The target was a DUF4258 domain-containing protein from Actinomycetota, of which the sequence used here may represent a single domain.

Target sequence: MDDKRLSGYPDGGVVIAESARKHGVSDEDMVHAARHAIAEVGQGDRVLLIGAGLDGSLLEVVVLDPDTDPVIIHAMALRPKFYAYLPWGR

The starting design was an 81-residue, largely helical minibinder: MSPEEFKREIRELREEVIEALREEFGEEAAENFARIMAEEELGDPDDVFPGFAVGMPPYRGSPRMRRYRRRFNRIMRRARQ

This is the structural model for those sequences.
């Protein structure tokens, strides 16, 4: 449900905050990872999405207000603390 | 809320969660949570994902952990303002 807005939107419908760019993940990589996420964890007004960037490396992406006006606010290489959310790491 | 207030509130909540995990689920659960949380920098609230660990089985079903998860959510909401 929550990913519908990101995966169904034209490229111009995705908003990326400057805070999301500070870890060096390109806009293209973070959008690709979010739209093809293999794990999704909702918490409060945010959702954590884990997916591969264009080169196949795993990224963590956080989307604020995913059901209304989604904004990517955080993106970086997947940290080990989130490995437990992966389907094969349970 | 100020950056200093955010850090203080999150750190205080984490300490309470660690003690609650120790009491309810044992020392290993508390130490694992503490280790995982030590990796998270609190300088930018946008880099903090609320409720990590306490939102996973077996902790997710605990009434105490649910209350802590709600408190995390309130702190994060206040921080966006």
């Amino acid at each position: 449900m929550d990913d519908k807005r990101l995966s169904g939107y034209p490229d111009g419908g995705v908003v990326i905050a400057e805070s999301a760019r500070k870890h060096g993940v390109s806009d293209e990589d973070m959008v690709h990872a979010a739209r093809h996420a293999i794990a999704e964890v909702g918490q409060g007004d945010r959702v954590l999405l884990i997916g591969a960037g264009l080169d196949g490396s795993l990224l963590e992406v956080v989307v604020l207000d995913p059901d209304t006006d989604p904004v990517i606010i955080h993106a970086m290489a997947l940290r080990p603390k989130f490995y437990a959310y992966l389907p094969w790491g349970r | 809320m100020s950056p200093e207030e955010f850090k203080r509130e999150i750190r205080e909540l984490r300490e309470e969660v660690i003690e609650a995990l120790r009491e309810e689920f044992g020392e290993e659960a508390a130490e694992n949570f503490a280790r995982i949380m030590a990796e998270e920098e609190l300088g930018d609230p946008d880099d903090v994902f609320p409720g990590f660990a306490v939102g996973m089985p077996p902790y997710r079903g605990s009434p105490r952990m649910r209350r802590y998860r709600r408190r995390f959510n309130r702190i994060m909401r206040r921080a966006r303002q």

The site comprised a strand surface on the target (including V41, Q43, R46, L48, V62 and H74), adjoining loops (G44, D45, D65 and R79) and flanking helical residues (S19, K22, K81, F82 and Y85). The binder approached it mainly through its third and fourth helices. All structures and effects on binding were estimates from structure prediction, and none was measured. Each variant was built on and compared with the reference, the best design up to that point.

The first variant, N73H+M76Q, altered binder helix 4, where N73 had rested against target G44 and M76 against target R46. It looked like a much worse binder than the reference in the prediction. No reliable complex was obtained. A bulkier ring beside the target loop or a polar replacement for methionine could have been responsible, but the two were not separated.

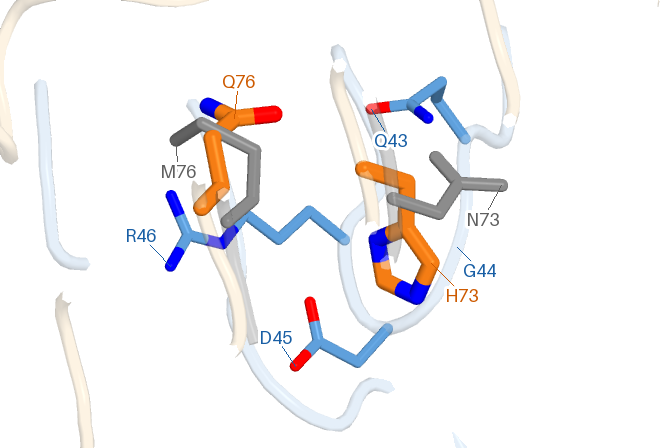
N73H+M76Q near target Q43, G44, D45 and R46, with old side chains in gray, new ones in orange and target residues in blue. Here and below, any dashes link polar atoms that lie close in one sampled model; a bond that most other predictions lack is treated as absent in the text.

In D47E+F52Y, both substitutions fell in helix 3. Binder D47 had formed a salt bridge with target K22 and hydrogen bonds to H23, H74 and the R79 backbone, while binder F52 had lain against target K81 and F82. Swapping in the pair was predicted to leave a far weaker binder, and its placement was uncertain. Lengthening the acid may have disturbed its polar network, or the added hydroxyl may have fitted poorly.

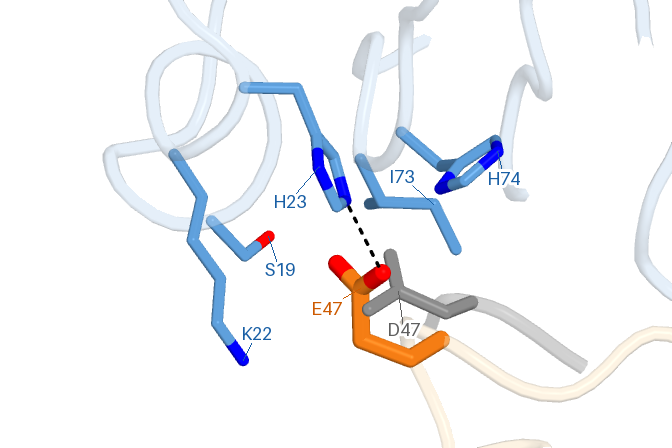
D47E beside target S19, K22, H23, I73 and H74.

A38P+P50V introduced a proline at binder loop residue A38, which had no persistent target contact, and removed one from helix 3, where P50 had touched target Q43. The variant showed greatly improved predicted binding and became the reference. The binder shifted, setting V50 against target L48 and F82, while P38 only grazed target K81. Binder I36 gained contacts with target F82, Y85 and the K81 backbone, although the salt bridge from binder E40 to K81 and the hydrogen bond from binder D46 to target S19 were lost. Better hydrophobic packing plausibly outweighed these losses, but neither substitution could be credited alone.

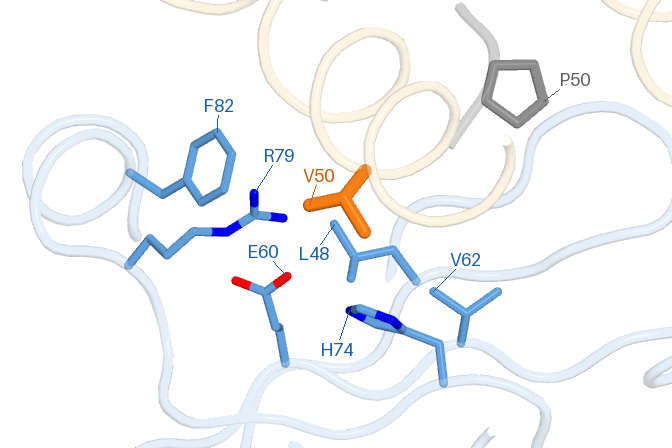
P50V, with the old binder superposed on the new pose, among target L48, E60, V62, H74, R79 and F82.

In the new reference, binder V54 lay against target F82 and Y85, and binder R80 paired with target D45 and D65 while touching L64. For V54T+R80K, the modelled interface bound much worse. T54 kept the same neighbours and K80 still reached D45 and L64, but the D65 salt bridge disappeared, as did a hydrogen bond from binder R69 to target Q43. Lysine probably could not span the acids as arginine's broad guanidinium group had, and a hydroxyl against aromatic rings may have added to the cost.

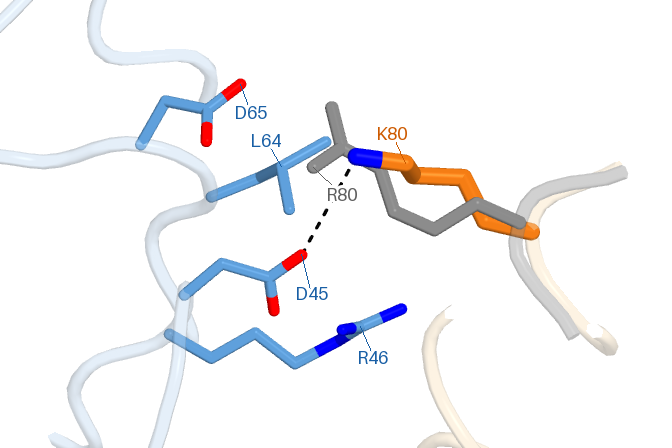
R80K beside target D45, R46, L64 and D65.

I36T+F49Y changed binder I36, which contacted target K81, F82 and Y85, and binder F49, which sat among target Q43, R46, V47, L48 and V62. The computed annotation was strongly affinity-reducing. T36 retained F82 and Y85 but lost K81. Y49 stayed in the pocket and hydrogen-bonded to the backbone of target V41, Q43 and R46, and binder N32 and R35 gained contacts with Y85. These additions evidently did not compensate, perhaps because burying polar groups means stripping them of water.

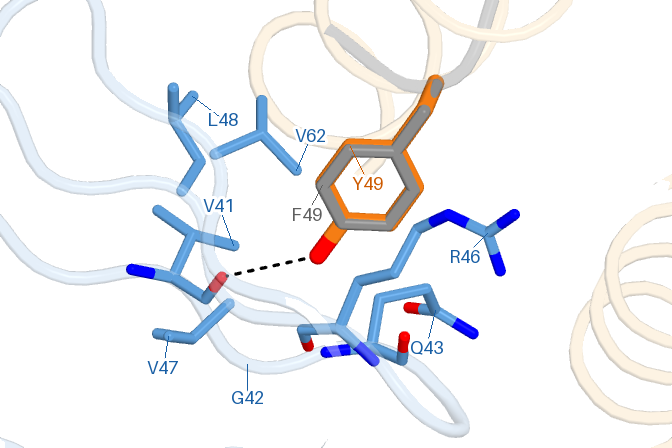
F49Y among target V41, G42, Q43, R46, V47, L48 and V62.

F49Y was then examined alone, adding only a hydroxyl to the ring enclosed by target Q43, R46, V47, L48 and V62. The predicted interaction was greatly weakened, and no dependable pose emerged. This substitution was therefore sufficient for a large loss, suggesting that the pocket had little tolerance for extra length or polarity.

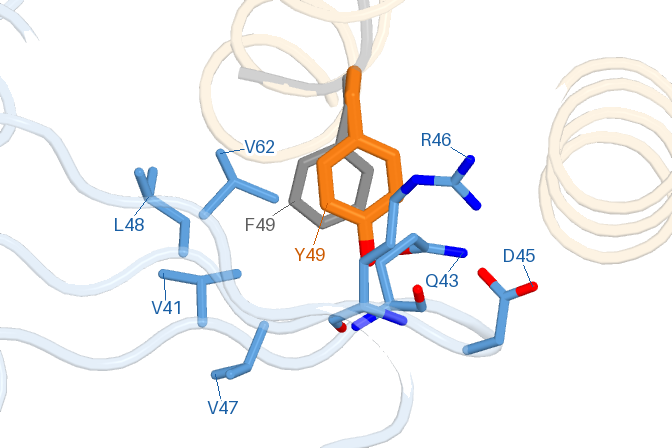
F49Y, superposed on the earlier design's pose, near target V41, Q43, D45, R46, V47, L48 and V62.

I36A+F49H shortened the binder side chain facing target K81, F82 and Y85 and put an imidazole in place of the phenyl ring next to target L48 and V62. In the model it looked like a far worse binder than the reference. The complex could not be placed with confidence. Both substitutions removed nonpolar surface, a likely cause, although their shares were unresolved.

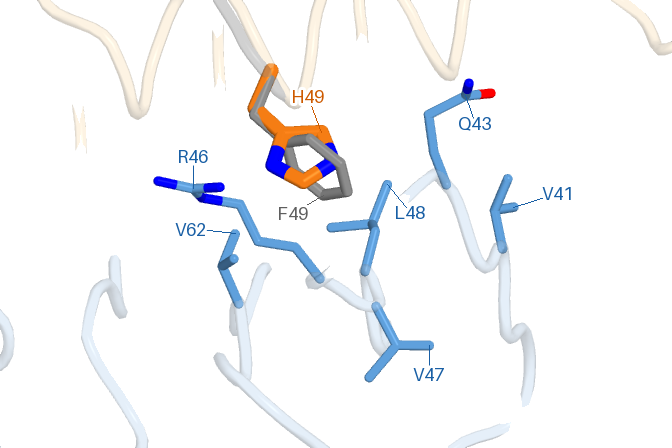
F49H, overlaid on the earlier design's pose, near target V41, Q43, R46, V47, L48 and V62.

I36N replaced the helix 2 isoleucine that contacted target K81, F82 and Y85 with an amide of similar size. Swapping it in was expected to leave a much weaker binder. N36 touched only F82, and binder A53 lost contact with target L48. The aromatic patch on the target helix appeared to need a hydrophobic partner.

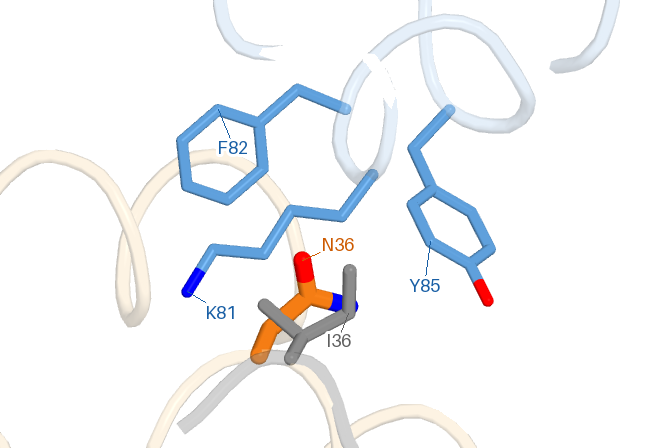
I36N facing target K81, F82 and Y85.

M76I exchanged the flexible binder methionine lying along target R46 for a β-branched residue. The variant showed sharply reduced predicted binding and gave no trustworthy pose. Since glutamine had also appeared in a poorly ranked pair, the position may have required a side chain that was both unbranched and nonpolar.

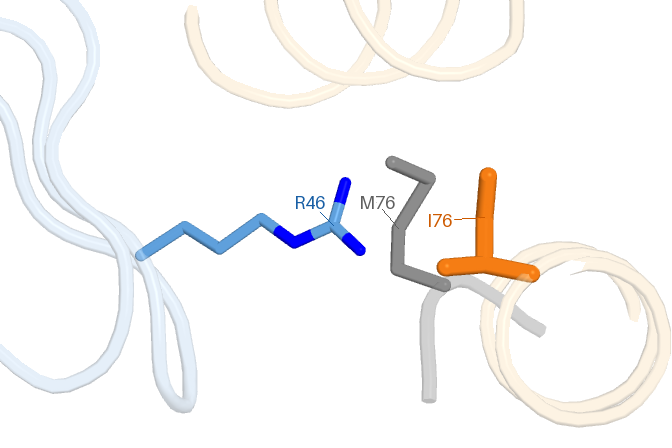
M76I beside target R46.

V50F+M76L enlarged binder V50, which touched target L48 and F82, and again replaced the methionine against target R46. The interface was computed to bind much worse. F50 reached additional target residues I50, E60 and L78, but L76 made only marginal contact with R46. Binder I36 lost its packing on target K81, binder A53 lost target V41, and the salt bridge between binder D47 and target R79 broke. The large ring may have propped the surfaces apart, although leucine's poorer reach could also have contributed.

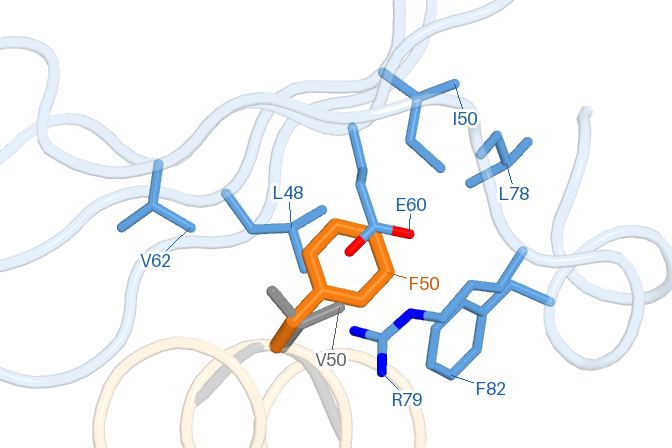
V50F among target L48, I50, E60, V62, L78, R79 and F82.

R77E reversed the charge of a binder helix 4 residue that only brushed target D45. Its predicted annotation was strongly affinity-reducing. E77 made no lasting target contact, and the binder moved. Binder V50 gained target H74 and binder V54 gained target V41 and L48, but I36 no longer packed against the target helix. Repulsion from the acidic target D45 and D65 was a possible trigger, though the faint original contact did not itself explain so large an effect.

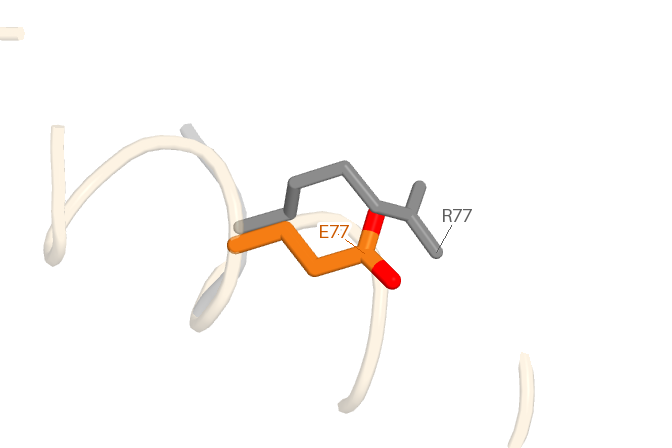
R77E, with the old binder superposed on the new pose and no target residue near enough to be drawn.

A53T+V54L enlarged adjacent binder residues, A53 against target V41 and L48, and V54 against target F82 and Y85. The modelled interaction was essentially preserved, and the reference was retained. T53 kept its neighbours, L54 traded Y85 for L48, and binder F52 lost contact with target Q43. This part of helix 3 seemed to accept modest growth without benefiting from it.

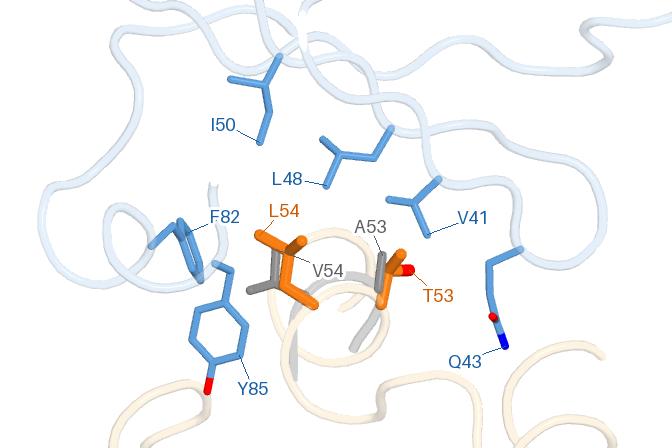
A53T+V54L near target V41, Q43, L48, I50, F82 and Y85.

I36E+D46E placed an acid at binder I36, against target K81, F82 and Y85, and lengthened binder D46, which touched target H74. The variant looked like a much worse binder than the reference, with no well-defined complex predicted. Although glutamate might have paired with K81, a charge against the aromatic patch was probably costly, in line with I36N. The contribution of D46E remained unknown.

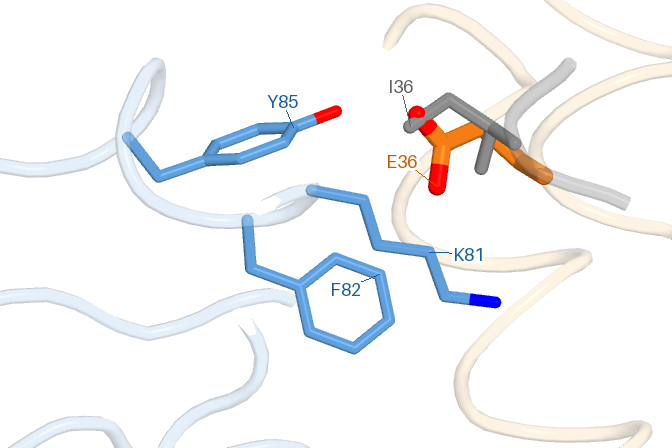
I36E facing target K81, F82 and Y85.

F49Y+N73R combined tyrosine in the pocket by target L48 and V62 with replacement of binder N73, which hydrogen-bonded to target Q43 and touched G44. Swapping in both was predicted to leave a far weaker binder, again without a reliable pose. F49Y alone had done the same, so little could be concluded about the arginine.

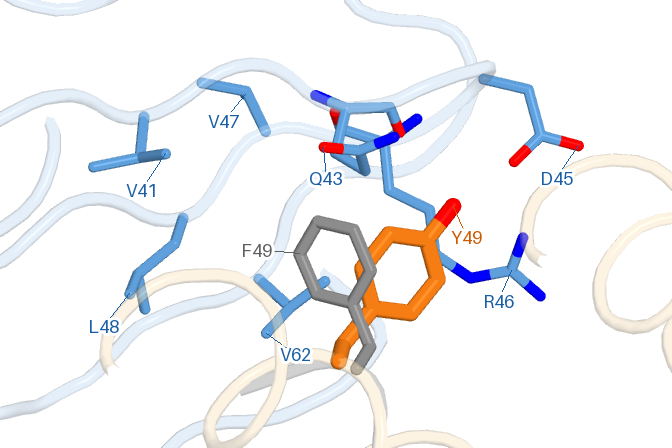
F49Y, laid over the earlier design's pose, near target V41, Q43, D45, R46, V47, L48 and V62.

A53S added a hydroxyl to the binder alanine touching target V41 and L48. The variant showed about the same predicted binding and was not carried forward. S53 retained only V41. Target Q43 lost its contact with binder F52 and its hydrogen bond with binder N73, but gained packing from binder R69. A small polar residue was apparently tolerated here, and those Q43 contacts seemed exchangeable.

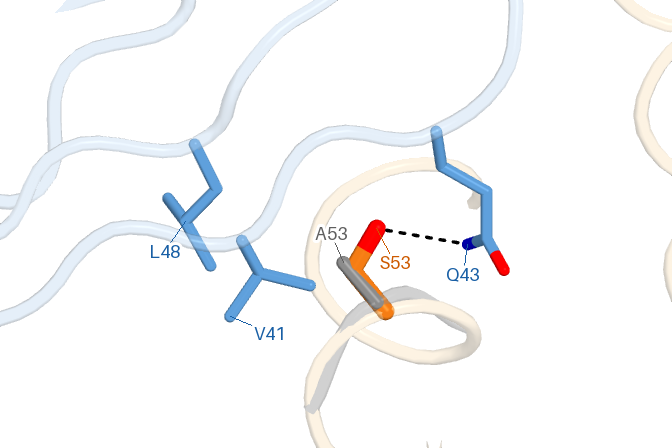
A53S near target V41, Q43 and L48.

A53Q put a longer polar side chain at the same position against target V41 and L48. The interface was predicted to bind far worse, and the binder could not be positioned reliably. Because serine and, in a pair, threonine had been tolerated, limited space was a likelier explanation than polarity alone.

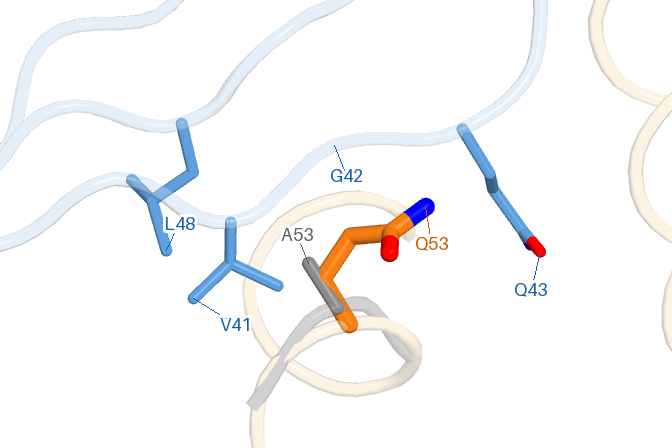
A53Q near target V41, G42, Q43 and L48.

D47E lengthened the binder acid that, in the current reference, formed a salt bridge with target R79. The computed annotation was affinity-enhancing, and the variant became the reference. E47 kept the salt bridge, hydrogen-bonded to the R79 backbone and packed against target M76 and R79. Binder I36 lost its packing on target K81, and binder R69 its hydrogen bond to target Q43. The extra methylene probably supplied useful reach and contact surface. The earlier loss with D47E+F52Y could have reflected either F52Y or the different surroundings of residue 47 in the starting pose.

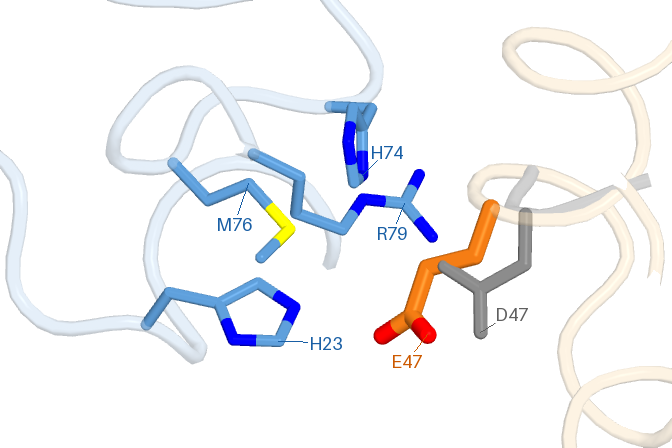
D47E beside target H23, H74, M76 and R79.

The best design overall carried A38P+D47E+P50V. It had a confidently modelled interface and was predicted to bind far better than the starting design.

Final sequence: MSPEEFKREIRELREEVIEALREEFGEEAAENFARIMPEEELGDPDEVFVGFAVGMPPYRGSPRMRRYRRRFNRIMRRARQ

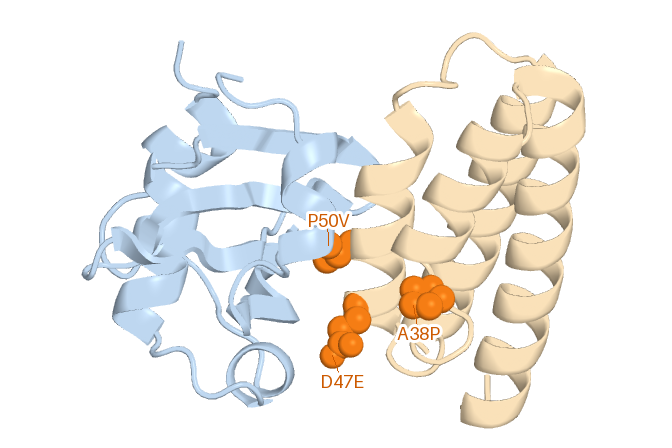
The final complex, with the target in pale blue, the binder in pale orange and side chains differing from the start as orange spheres.

Taken together, the predictions favored a closely fitted hydrophobic centre. Binder position 49 was best served by phenylalanine in the pocket formed by target Q43, R46, V47, L48 and V62, and position 36 by isoleucine against target F82 and Y85. Valine at binder position 50, introduced together with P38, suited target L48 and F82. Position 53 needed a small residue against target V41 and L48, position 54 accommodated valine or leucine, and methionine was preferred at position 76 along target R46.

Around this centre, the predictions favored complementary charges with sufficient reach: binder E47 against target R79, and binder R80 against target D45 and D65. The final model also paired binder E41 with target R79 and K81, and binder D44 with target K22, although neither position was varied. The substitutions to avoid were polar residues at binder positions 36 and 49, a long side chain at 53, branching at 76 and an acid at 77. Phenylalanine at 50 and lysine at 80 were also suspect, but each was examined only alongside another substitution.